The starting design was a 119-residue nanobody (VHH) set against a bacterial DUF892 family protein, spanning the target's N-terminus and two neighbouring helical patches.

Target sequence: MPLDIDSLTEYLNDHLGGAAGATDLLRRRLDEGRGNDELAELLAGIETHRTHLEELMAELGISHSVVRQTVGWVGERMAQLKLKGEALRDDGVRDLLELESLSIGVHGKQRLWLALAEIRGTHPALEALDLEWLIASGEEQQATVERHRLAAVRRAFANADG

Starting binder sequence: QLQLVESGGGLVQPGGSLRLSCEASGSTFGIDVMAWYRQAPGKQRELVAFILSGRRTNYADSVKGRFTISRDNAKNTVYLQMNSLRPEDTAIYYCAAWGRVGGDTNQHWGKGTPVTVSS

Here is the predicted structure of the unmutated complex.
């Protein structure tokens, strides 16, 4: 089965930009004291997934281009939410929108691994990739973000005592 | 019309060594990845190692430290040096190549060379 590697290259580069956005967001949150051990583990997990993507791109013969700044659909949506959050005066809603931006990033990353699984047989680099582990750990990352996002909803909107 | 021809297989004792060769001929333009796979009786074919034209390599965990893949781009030939061979390395070894034509990458397979590791 032939592989359209030029189209795949564009797809992989777009997702790499989204990974950078997610790690920058988490790193800033942790540096500002708005994180915990669970979010630090999430950052490490996302960084590991980014390393696997970069290794795959190298094994496919693709040059990595994080600086393309054509961030693709996932990164653009993350950036739009981040800008909207920064314009808000309400810290609770800003925090929620930050976590929703992160949710877009980890969901987009999950779509990447699932898409690569459909073409695994087309190239030895795809066969060498541990997609089962990446998909399973990506599901855990999505669940972690969702717990934090729902807690942020409660902080933003459900303050009974004012 | 790309053709891949493997050679170098045979019978060897545990702990021994073999060197497999695979020569690509015919329409060899655009080959950027060459690989070795193996298939033991009753098992699925598995990736052993691959090498890009720029010489980046990848190895299955089961062969790391024992096998070395290399290529001679001028001869369109890939090699697999197999050291410290074990009975579980017994398989038919297949050469494969991926070439780009117009943005598509197409795979090609050799007929295989048998390797038996037995005392």
């Amino acid at each position: 089965m032939p592989l359209d590697i030029d189209s795949l290259t564009e797809y992989l580069n777009d997702h790499l930009g989204g990974a950078a956005g997610a790690t920058d967001l988490l790193r800033r949150r942790l540096d500002e004291g708005r994180g915990n051990d669970e979010l630090a583990e999430l950052l490490a997990g996302i960084e590991t997934h980014r390393t696997h993507l970069e290794e795959l791109m190298a094994e496919l013969g693709i040059s990595h281009s994080v600086v393309r700044q054509t961030v693709g659909w996932v990164g653009e949506r993350m950036a739009q939410l981040k800008l909207k959050g920064e314009a808000l005066r309400d810290d609770g809603v800003r925090d929620l929108l930050e976590l929703e931006s992160l949710s877009i990033g980890v969901h987009g990353k999950q779509r990447l691994w699932l898409a690569l699984a459909e073409i695994r047989g087309t190239h030895p680099a795809l066969e060498a990739l541990d997609l089962e582990w990446l998909i399973a750990s990506g599901e855990e990352q999505q669940a972690t973000v969702e717990r934090h996002r729902l807690a942020a909803v409660r902080r933003a909107f459900a303050n009974a005592d004012g | 019309q790309l053709q891949l021809v493997e050679s170098g297989g045979g019978l060897v004792q545990p702990g021994g060594s073999l060197r497999l060769s695979c020569e690509a001929s015919g329409s060899t333009f655009g080959i950027d990845v060459m690989a070795w796979y193996r298939q033991a009786p009753g098992k699925q074919r598995e990736l052993v190692a691959f090498i890009l034209s720029g010489r980046r390599t990848n190895y299955a965990d089961s062969v790391k430290g024992r096998f070395t893949i290399s290529r001679d781009n001028a001869k369109n030939t890939v090699y697999l040096q197999m050291n410290s061979l074990r009975p579980e390395d017994t398989a038919i070894y297949y050469c494969a190549a991926w070439g780009r034509v117009g943005g598509d990458t197409n795979q090609h397979w050799g007929k295989g060379t048998p390797v038996t590791v037995s005392s």

Every structure and binding effect here was computed, not measured. Numbering is sequential along each chain, with no antibody scheme applied.

The binder's CDR2 gathered around target Glu59, while framework residues Tyr37 and Leu47 met the target helix carrying Pro124, Glu127 and Ala128. CDR3 placed Trp98 against target His123 and Pro124 and paired its backbone with that of target Leu3 and Ile5.

The first mutant changed binder leucine 52 to lysine and asparagine 106 to serine. Leu52 had rested on target Glu59, and Asn106 had grazed target Pro2. The result was likely a far poorer binder than the start, and was set aside. No reliable binding arrangement emerged, although lysine might seem to suit a neighbouring glutamate. Lost leucine packing was one possible cause.

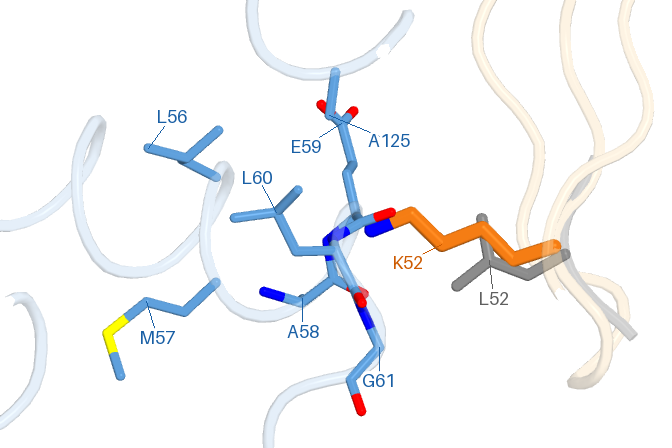
Leucine 52 to lysine, overlaid on the earlier pose near target Ala58, Glu59 and Leu60, with the old side chain gray, the new one orange and target residues blue. Throughout, dashed lines are the polar contacts of just the one model drawn; the discussion ignores those that don't recur across predictions.

The next changed binder leucine 52 to aspartate, arginine 56 to histidine and aspartate 104 to tyrosine. Leu52 and Arg56 had flanked target Glu59, while Asp104 had touched target Pro2. Introducing these changes sharply lowered predicted affinity, so the start remained the reference. No dependable complex was available to inspect, but Asp52 may have been repelled by Glu59.

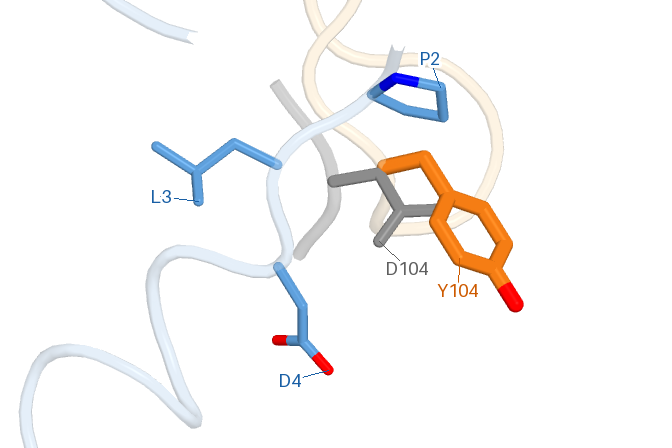
Aspartate 104 to tyrosine, overlaid on the earlier pose beside target Pro2, Leu3 and Asp4.

In CDR3, tryptophan 98 to valine was combined with arginine 100 to lysine and threonine 105 to proline. Trp98 had hydrogen-bonded to the backbone of target Thr122, Arg100 had touched Ile5, and Thr105 had paired with Leu3. This variant was dropped, being predicted to bind far worse. Its placement was uncertain. Valine lacks the large ring and proline the backbone NH, so either could have loosened the loop's hold.

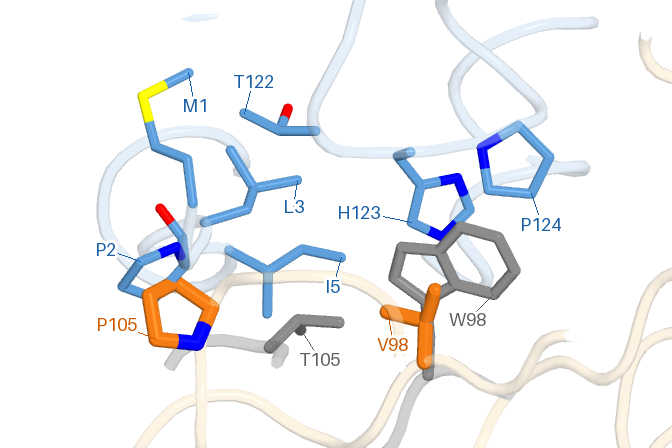
Threonine 105 to proline and tryptophan 98 to valine, overlaid on the earlier pose near target Leu3, Thr122 and His123.

Binder phenylalanine 50 to leucine came with tryptophan 98 to tyrosine. Both original rings had leaned on target Pro124. Predicted recognition was far poorer than in the starting design, and no convincing fit was found. Shrinking both side chains may have left the proline poorly covered.

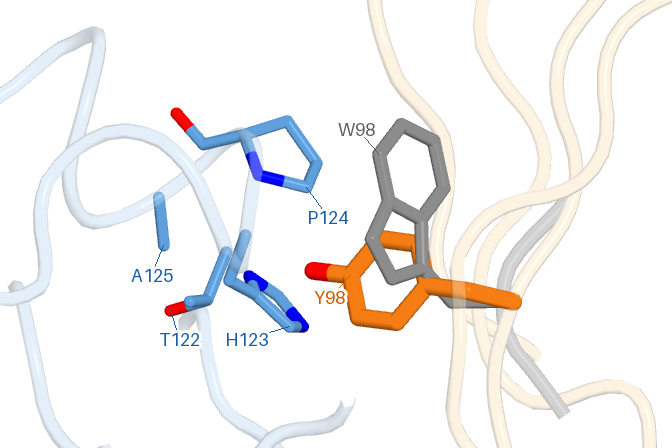
Tryptophan 98 to tyrosine, overlaid on the earlier pose beside target Thr122, His123 and Pro124.

Another mutant changed binder phenylalanine 50 to tryptophan and arginine 100 to lysine. Phe50 had sat among target Glu59, Pro124 and Ala125, and Arg100 against Ile5. It was likely a much poorer binder than the start. It could not be placed reliably, so crowding by the larger ring remained a guess.

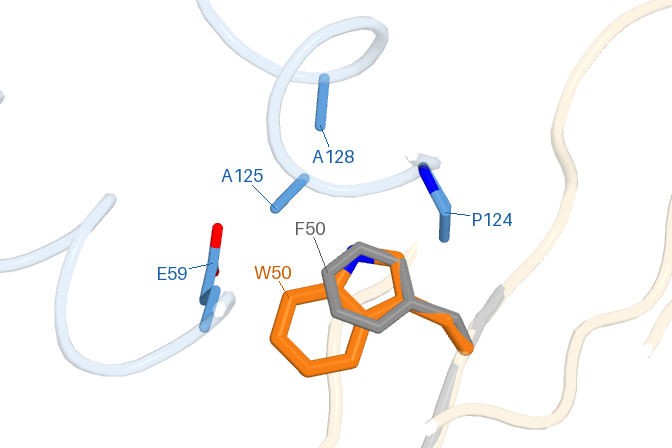
Phenylalanine 50 to tryptophan, overlaid on the earlier pose among target Glu59, Pro124, Ala125 and Ala128.

Binder aspartate 104 to glutamate was paired with asparagine 106 to tryptophan. Asp104 had touched target Pro2 close to the like-charged Asp4, and Asn106 had only brushed Pro2. Introducing the pair raised predicted affinity, making this the best design so far. Glu104 stayed on Pro2, while Trp106 found no steady partner. New hydrogen bonds ran from binder Arg100, Gly103 and Thr105 to the target backbone at Gly61, Asp6 and Leu3, respectively. The longer glutamate may have held its charge away from Asp4, letting the loop settle.

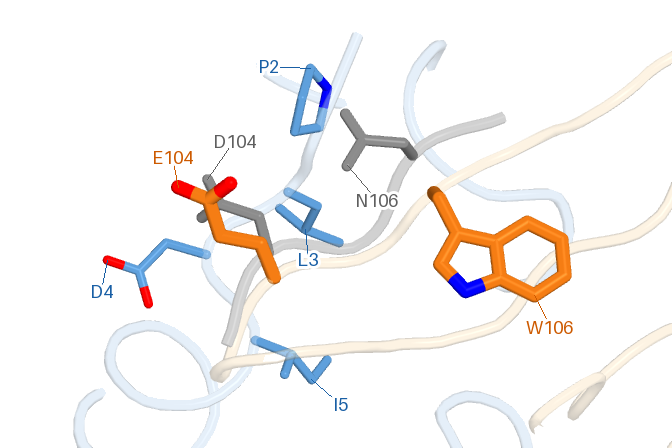
Aspartate 104 to glutamate and asparagine 106 to tryptophan beside target Pro2, Leu3, Asp4 and Ile5.

On that background came valine 33 to isoleucine in CDR1 and asparagine 58 to glycine in CDR2. Val33 had skimmed target Glu59, His123 and Pro124, and Asn58 had hydrogen-bonded to Glu59. The variant was dropped for far weaker computed binding. Ile33 reached His123, but Gly58 made no lasting contact and binder Trp98 lost its bond to target Thr122. The missing hydrogen bonds probably outweighed the added contacts.

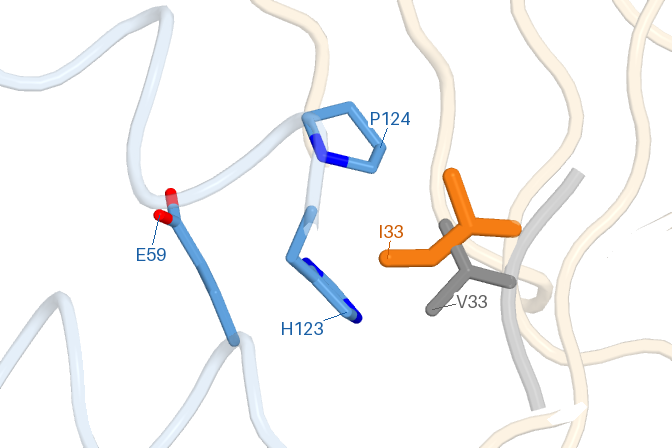
Valine 33 to isoleucine near target Glu59, His123 and Pro124.

Next were binder arginine 55 to glycine and threonine 105 to leucine. Arg55 had made no steady contact, whereas Thr105 had held target Leu3 through both backbone and side chain. Predicted recognition improved over the best design so far, and both changes were carried forward. Leu105 kept the backbone pairing and lay against target Leu3 and Ile5. Binder Arg100 traded its earlier contacts for a salt bridge to target Asp6, and Trp106 settled on Pro2. Leucine plausibly suited this hydrophobic patch, though Gly55 may have contributed indirectly.

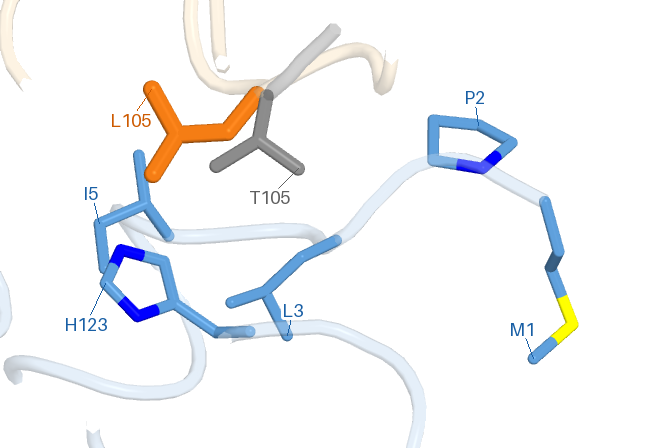
Threonine 105 to leucine near target Pro2, Leu3, Ile5 and His123.

The following mutant changed binder asparagine 58 to valine, leucine 105 to tyrosine and glutamine 107 to histidine. Asn58 had hydrogen-bonded to target Glu59 and Gln107 to the backbone of Gly121, while Leu105 had covered Leu3 and Ile5. It was likely a far poorer binder and was not kept. Tyr105 extended to target His123 and binder Arg56 formed a salt bridge with Glu59, but neither Val58 nor His107 preserved its predecessor's hydrogen bond. Those losses seemed the likeliest cause.

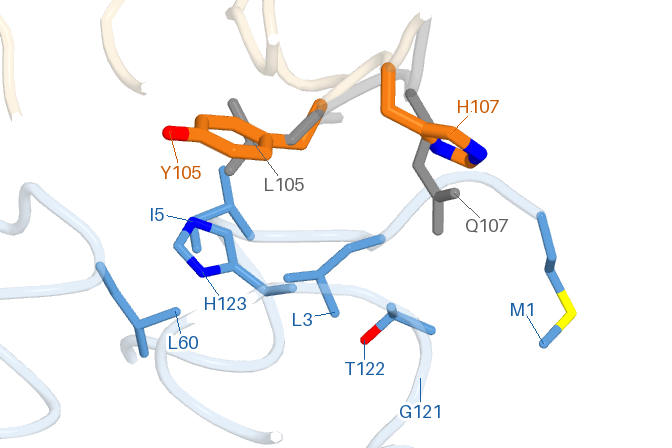
Leucine 105 to tyrosine and glutamine 107 to histidine near target Leu3, Ile5, Gly121 and His123.

In CDR2, phenylalanine 50 to isoleucine accompanied arginine 56 to valine. Phe50 had bridged target Glu59 and Pro124, and Arg56 had lain along Ala58 and Glu59. Introducing them greatly lowered expected affinity and left no trustworthy complex. The shorter, branched side chains perhaps could not reach across these surfaces.

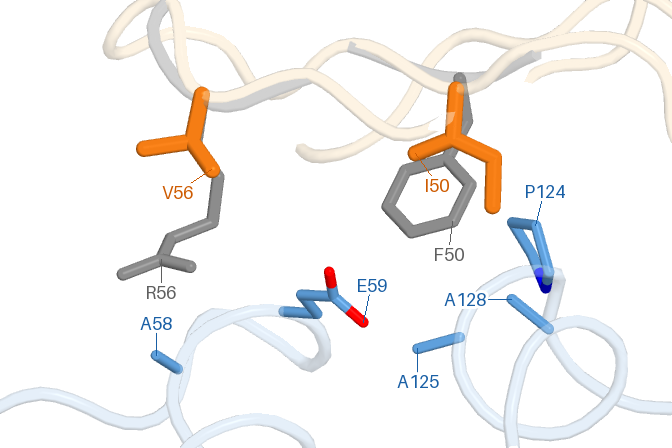
Phenylalanine 50 to isoleucine and arginine 56 to valine, overlaid on the earlier pose near target Ala58, Glu59 and Pro124.

Binder arginine 100 to methionine was tried with tryptophan 106 to alanine. Arg100 had formed the salt bridge to target Asp6, and Trp106 had rested on Pro2. This variant was discarded, with modelled binding far worse. No clear binding mode remained, conceivably because methionine has no charge to offer Asp6 and alanine little surface for Pro2.

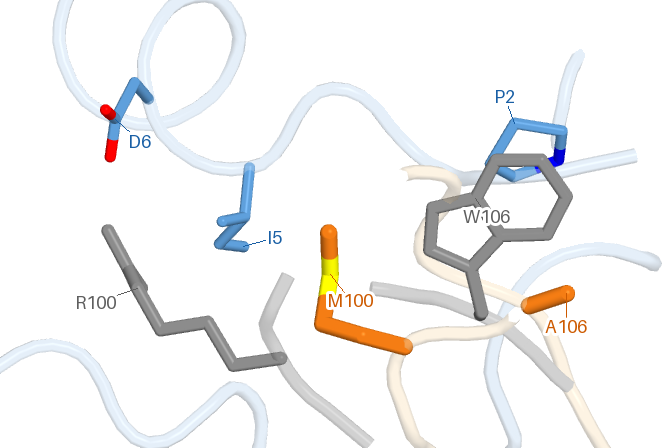
Arginine 100 to methionine and tryptophan 106 to alanine, overlaid on the earlier pose beside target Pro2, Ile5 and Asp6.

Then came binder phenylalanine 50 to leucine, leucine 52 to phenylalanine and leucine 105 to arginine. Phe50 and Leu52 had bordered target Glu59, and Leu105 had contacted Leu3 and Ile5. Predicted recognition was far poorer than in the best design so far, with no credible placement. A charge on the hydrophobic patch or disturbed CDR2 packing could have been responsible.

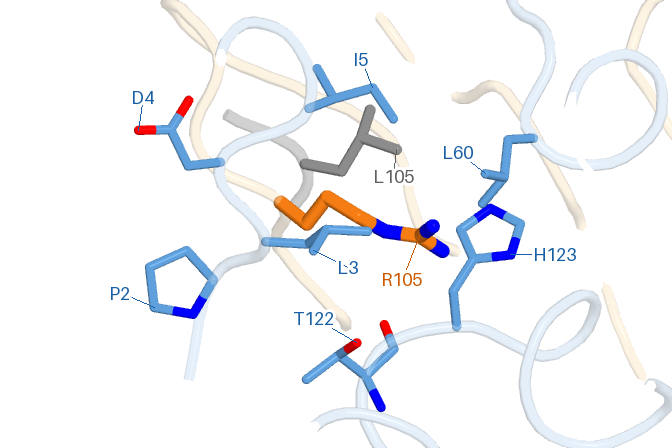
Leucine 105 to arginine, overlaid on the earlier pose near target Leu3, Ile5, Leu60 and His123.

Another mutant combined binder phenylalanine 50 to tryptophan with leucine 105 to threonine. Phe50 had touched target Glu59, Pro124 and Ala125, and Leu105 had touched Leu3 and Ile5. It was likely a much poorer binder, and its position on the target was unresolved. Threonine had supported a complex earlier, so suspicion fell on tryptophan, perhaps compounded by thinner packing at 105.

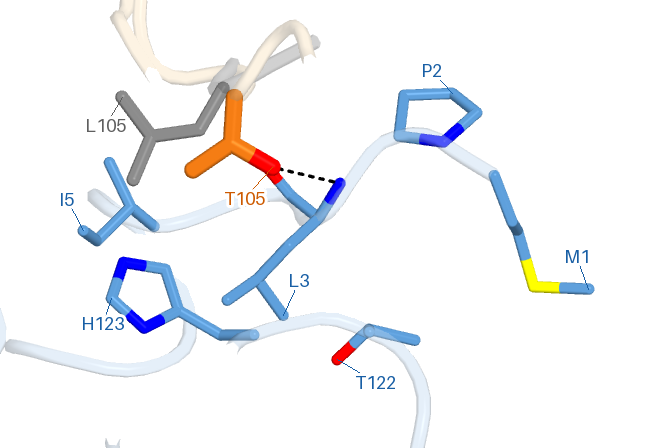
Leucine 105 to threonine near target Leu3, Ile5 and His123.

Within CDR3, glycine 99 to glutamine joined glutamate 104 to tyrosine and leucine 105 to tyrosine. Gly99 had lacked a steady partner, Glu104 had touched target Pro2, and Leu105 had covered Leu3 and Ile5. Introducing these changes raised predicted affinity, and all were kept. Tyr104 spread across target Pro2, Leu3 and Asp4. Tyr105 retained the leucine's contacts, reached target His123 and hydrogen-bonded to the backbone of Leu60, while Gln99 made no stable contact. Broader packing and removal of a negative charge near Asp4 probably helped. Each tyrosine had also appeared in a rejected mutant, so the accompanying changes evidently mattered.

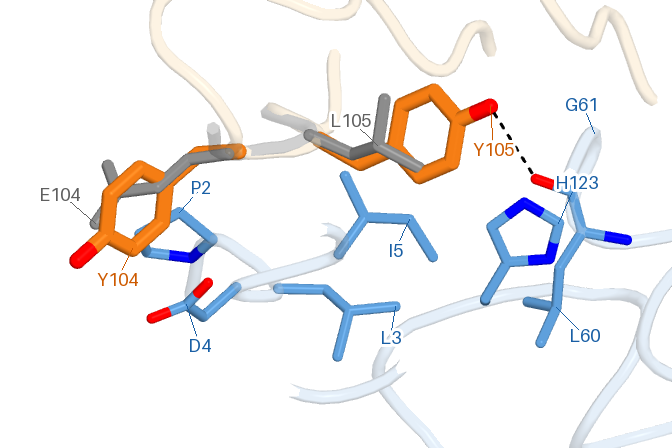
Leucine 105 to tyrosine and glutamate 104 to tyrosine among target Pro2, Leu3, Asp4, Leu60 and His123.

From there, binder phenylalanine 50 to tryptophan was paired with tyrosine 104 to glutamine. Phe50 had met target Glu59, Pro124 and Ala125, and Tyr104 had spanned Pro2 to Asp4. The variant was predicted to bind worse and was dropped. Trp50 kept Pro124 but exchanged Glu59 and Ala125 for Ala128, and Gln104 touched only Pro2. Lost packing at either site may have outweighed a new salt bridge from binder Arg56 to Glu59.

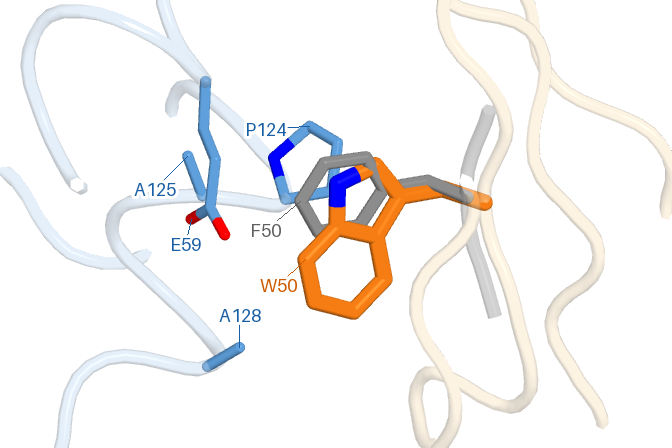
Phenylalanine 50 to tryptophan near target Glu59, Pro124, Ala125 and Ala128.

The next mutant changed binder phenylalanine 50 to tryptophan, leucine 52 to proline and tyrosine 105 to valine. Phe50 and Leu52 had pressed on target Glu59, and Tyr105 had linked Leu3, Ile5, Leu60 and His123. Computed recognition was far poorer than in the best design so far. The binder sat differently, with Trp50 against target Gly121, His123, Pro124 and Glu127, Pro52 just grazing Glu127, and Val105 on Ala128. Disturbing both loops probably undid the original fit.

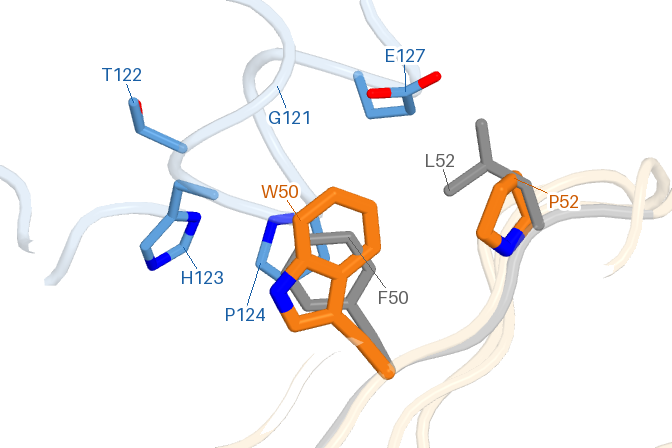
Phenylalanine 50 to tryptophan and leucine 52 to proline near target Gly121, His123, Pro124 and Glu127, with the old binder overlaid on the new pose.

Binder arginine 56 to tyrosine came with tryptophan 98 to asparagine. Arg56 had lain on target Ala58 and Glu59, and Trp98 had covered His123 and Pro124 while bonding to Thr122. The mutant was likely a far poorer binder and was set aside. Tyr56 hydrogen-bonded to Glu59 but left Ala58, and Asn98 kept Thr122 and His123 but lost Pro124. This suggested that hydrogen bonds alone could not replace the lost packing.

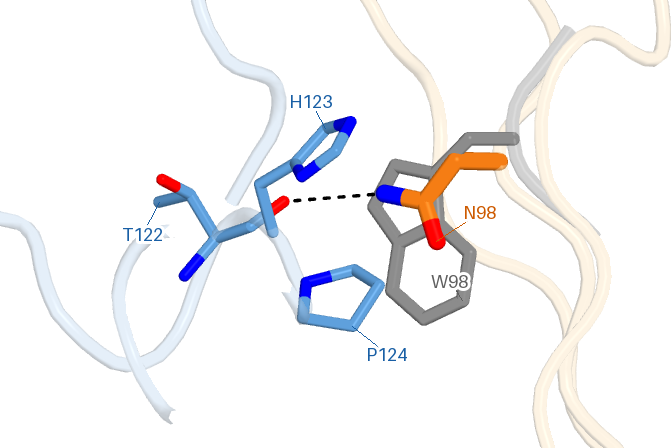
Tryptophan 98 to asparagine beside target Thr122, His123 and Pro124.

The best design overall differed from the start by arginine 55 to glycine, glycine 99 to glutamine, aspartate 104 to tyrosine, threonine 105 to tyrosine and asparagine 106 to tryptophan. It was predicted to bind far better than the start, through a confidently modelled interface.

Final binder sequence: QLQLVESGGGLVQPGGSLRLSCEASGSTFGIDVMAWYRQAPGKQRELVAFILSGGRTNYADSVKGRFTISRDNAKNTVYLQMNSLRPEDTAIYYCAAWQRVGGYYWQHWGKGTPVTVSS

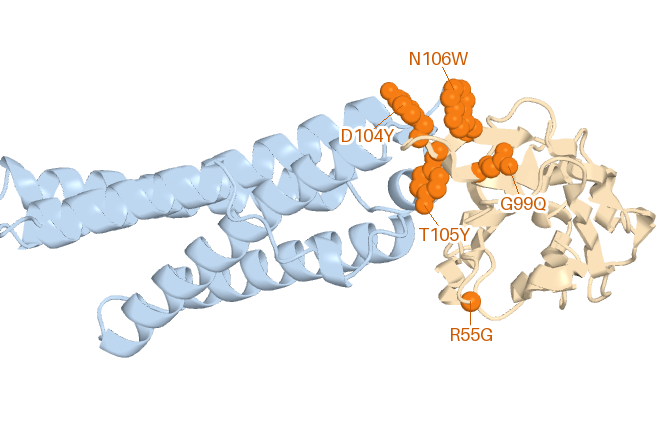
The whole final complex, with the target pale blue, the binder pale orange and side chains that differ from the start as orange spheres.

The predictions favored a binder whose CDR3 backbone, at positions 103 and 105, paired with the target's N-terminus and carried large side chains alongside it. Binder Tyr104 and Trp106 covered target Pro2, Arg100 met the charge of target Asp6, and Tyr105 supplied both a ring for target Leu3, Ile5 and His123 and a hydroxyl for the Leu60 backbone. Around target Pro124, the favored designs kept aromatic Phe50 and Trp98 together with Leu47, and around target Glu59 they kept the packing of Leu52 and Arg56. Polar groups on binder Asn58, Tyr37 and Gln107 bonded to target Glu59, Glu127 and the Gly121 backbone, respectively.

The predictions disfavored mutants that shrank binder residue 98, made 50 larger or smaller, replaced Leu52, Arg56 or Arg100, removed the hydrogen bond at 58, or put proline or arginine at 105. They also leaned away from an acidic residue at 104, beside target Asp4. Because every mutant combined changes, these preferences were inferred from groups, and none was established for a single residue alone.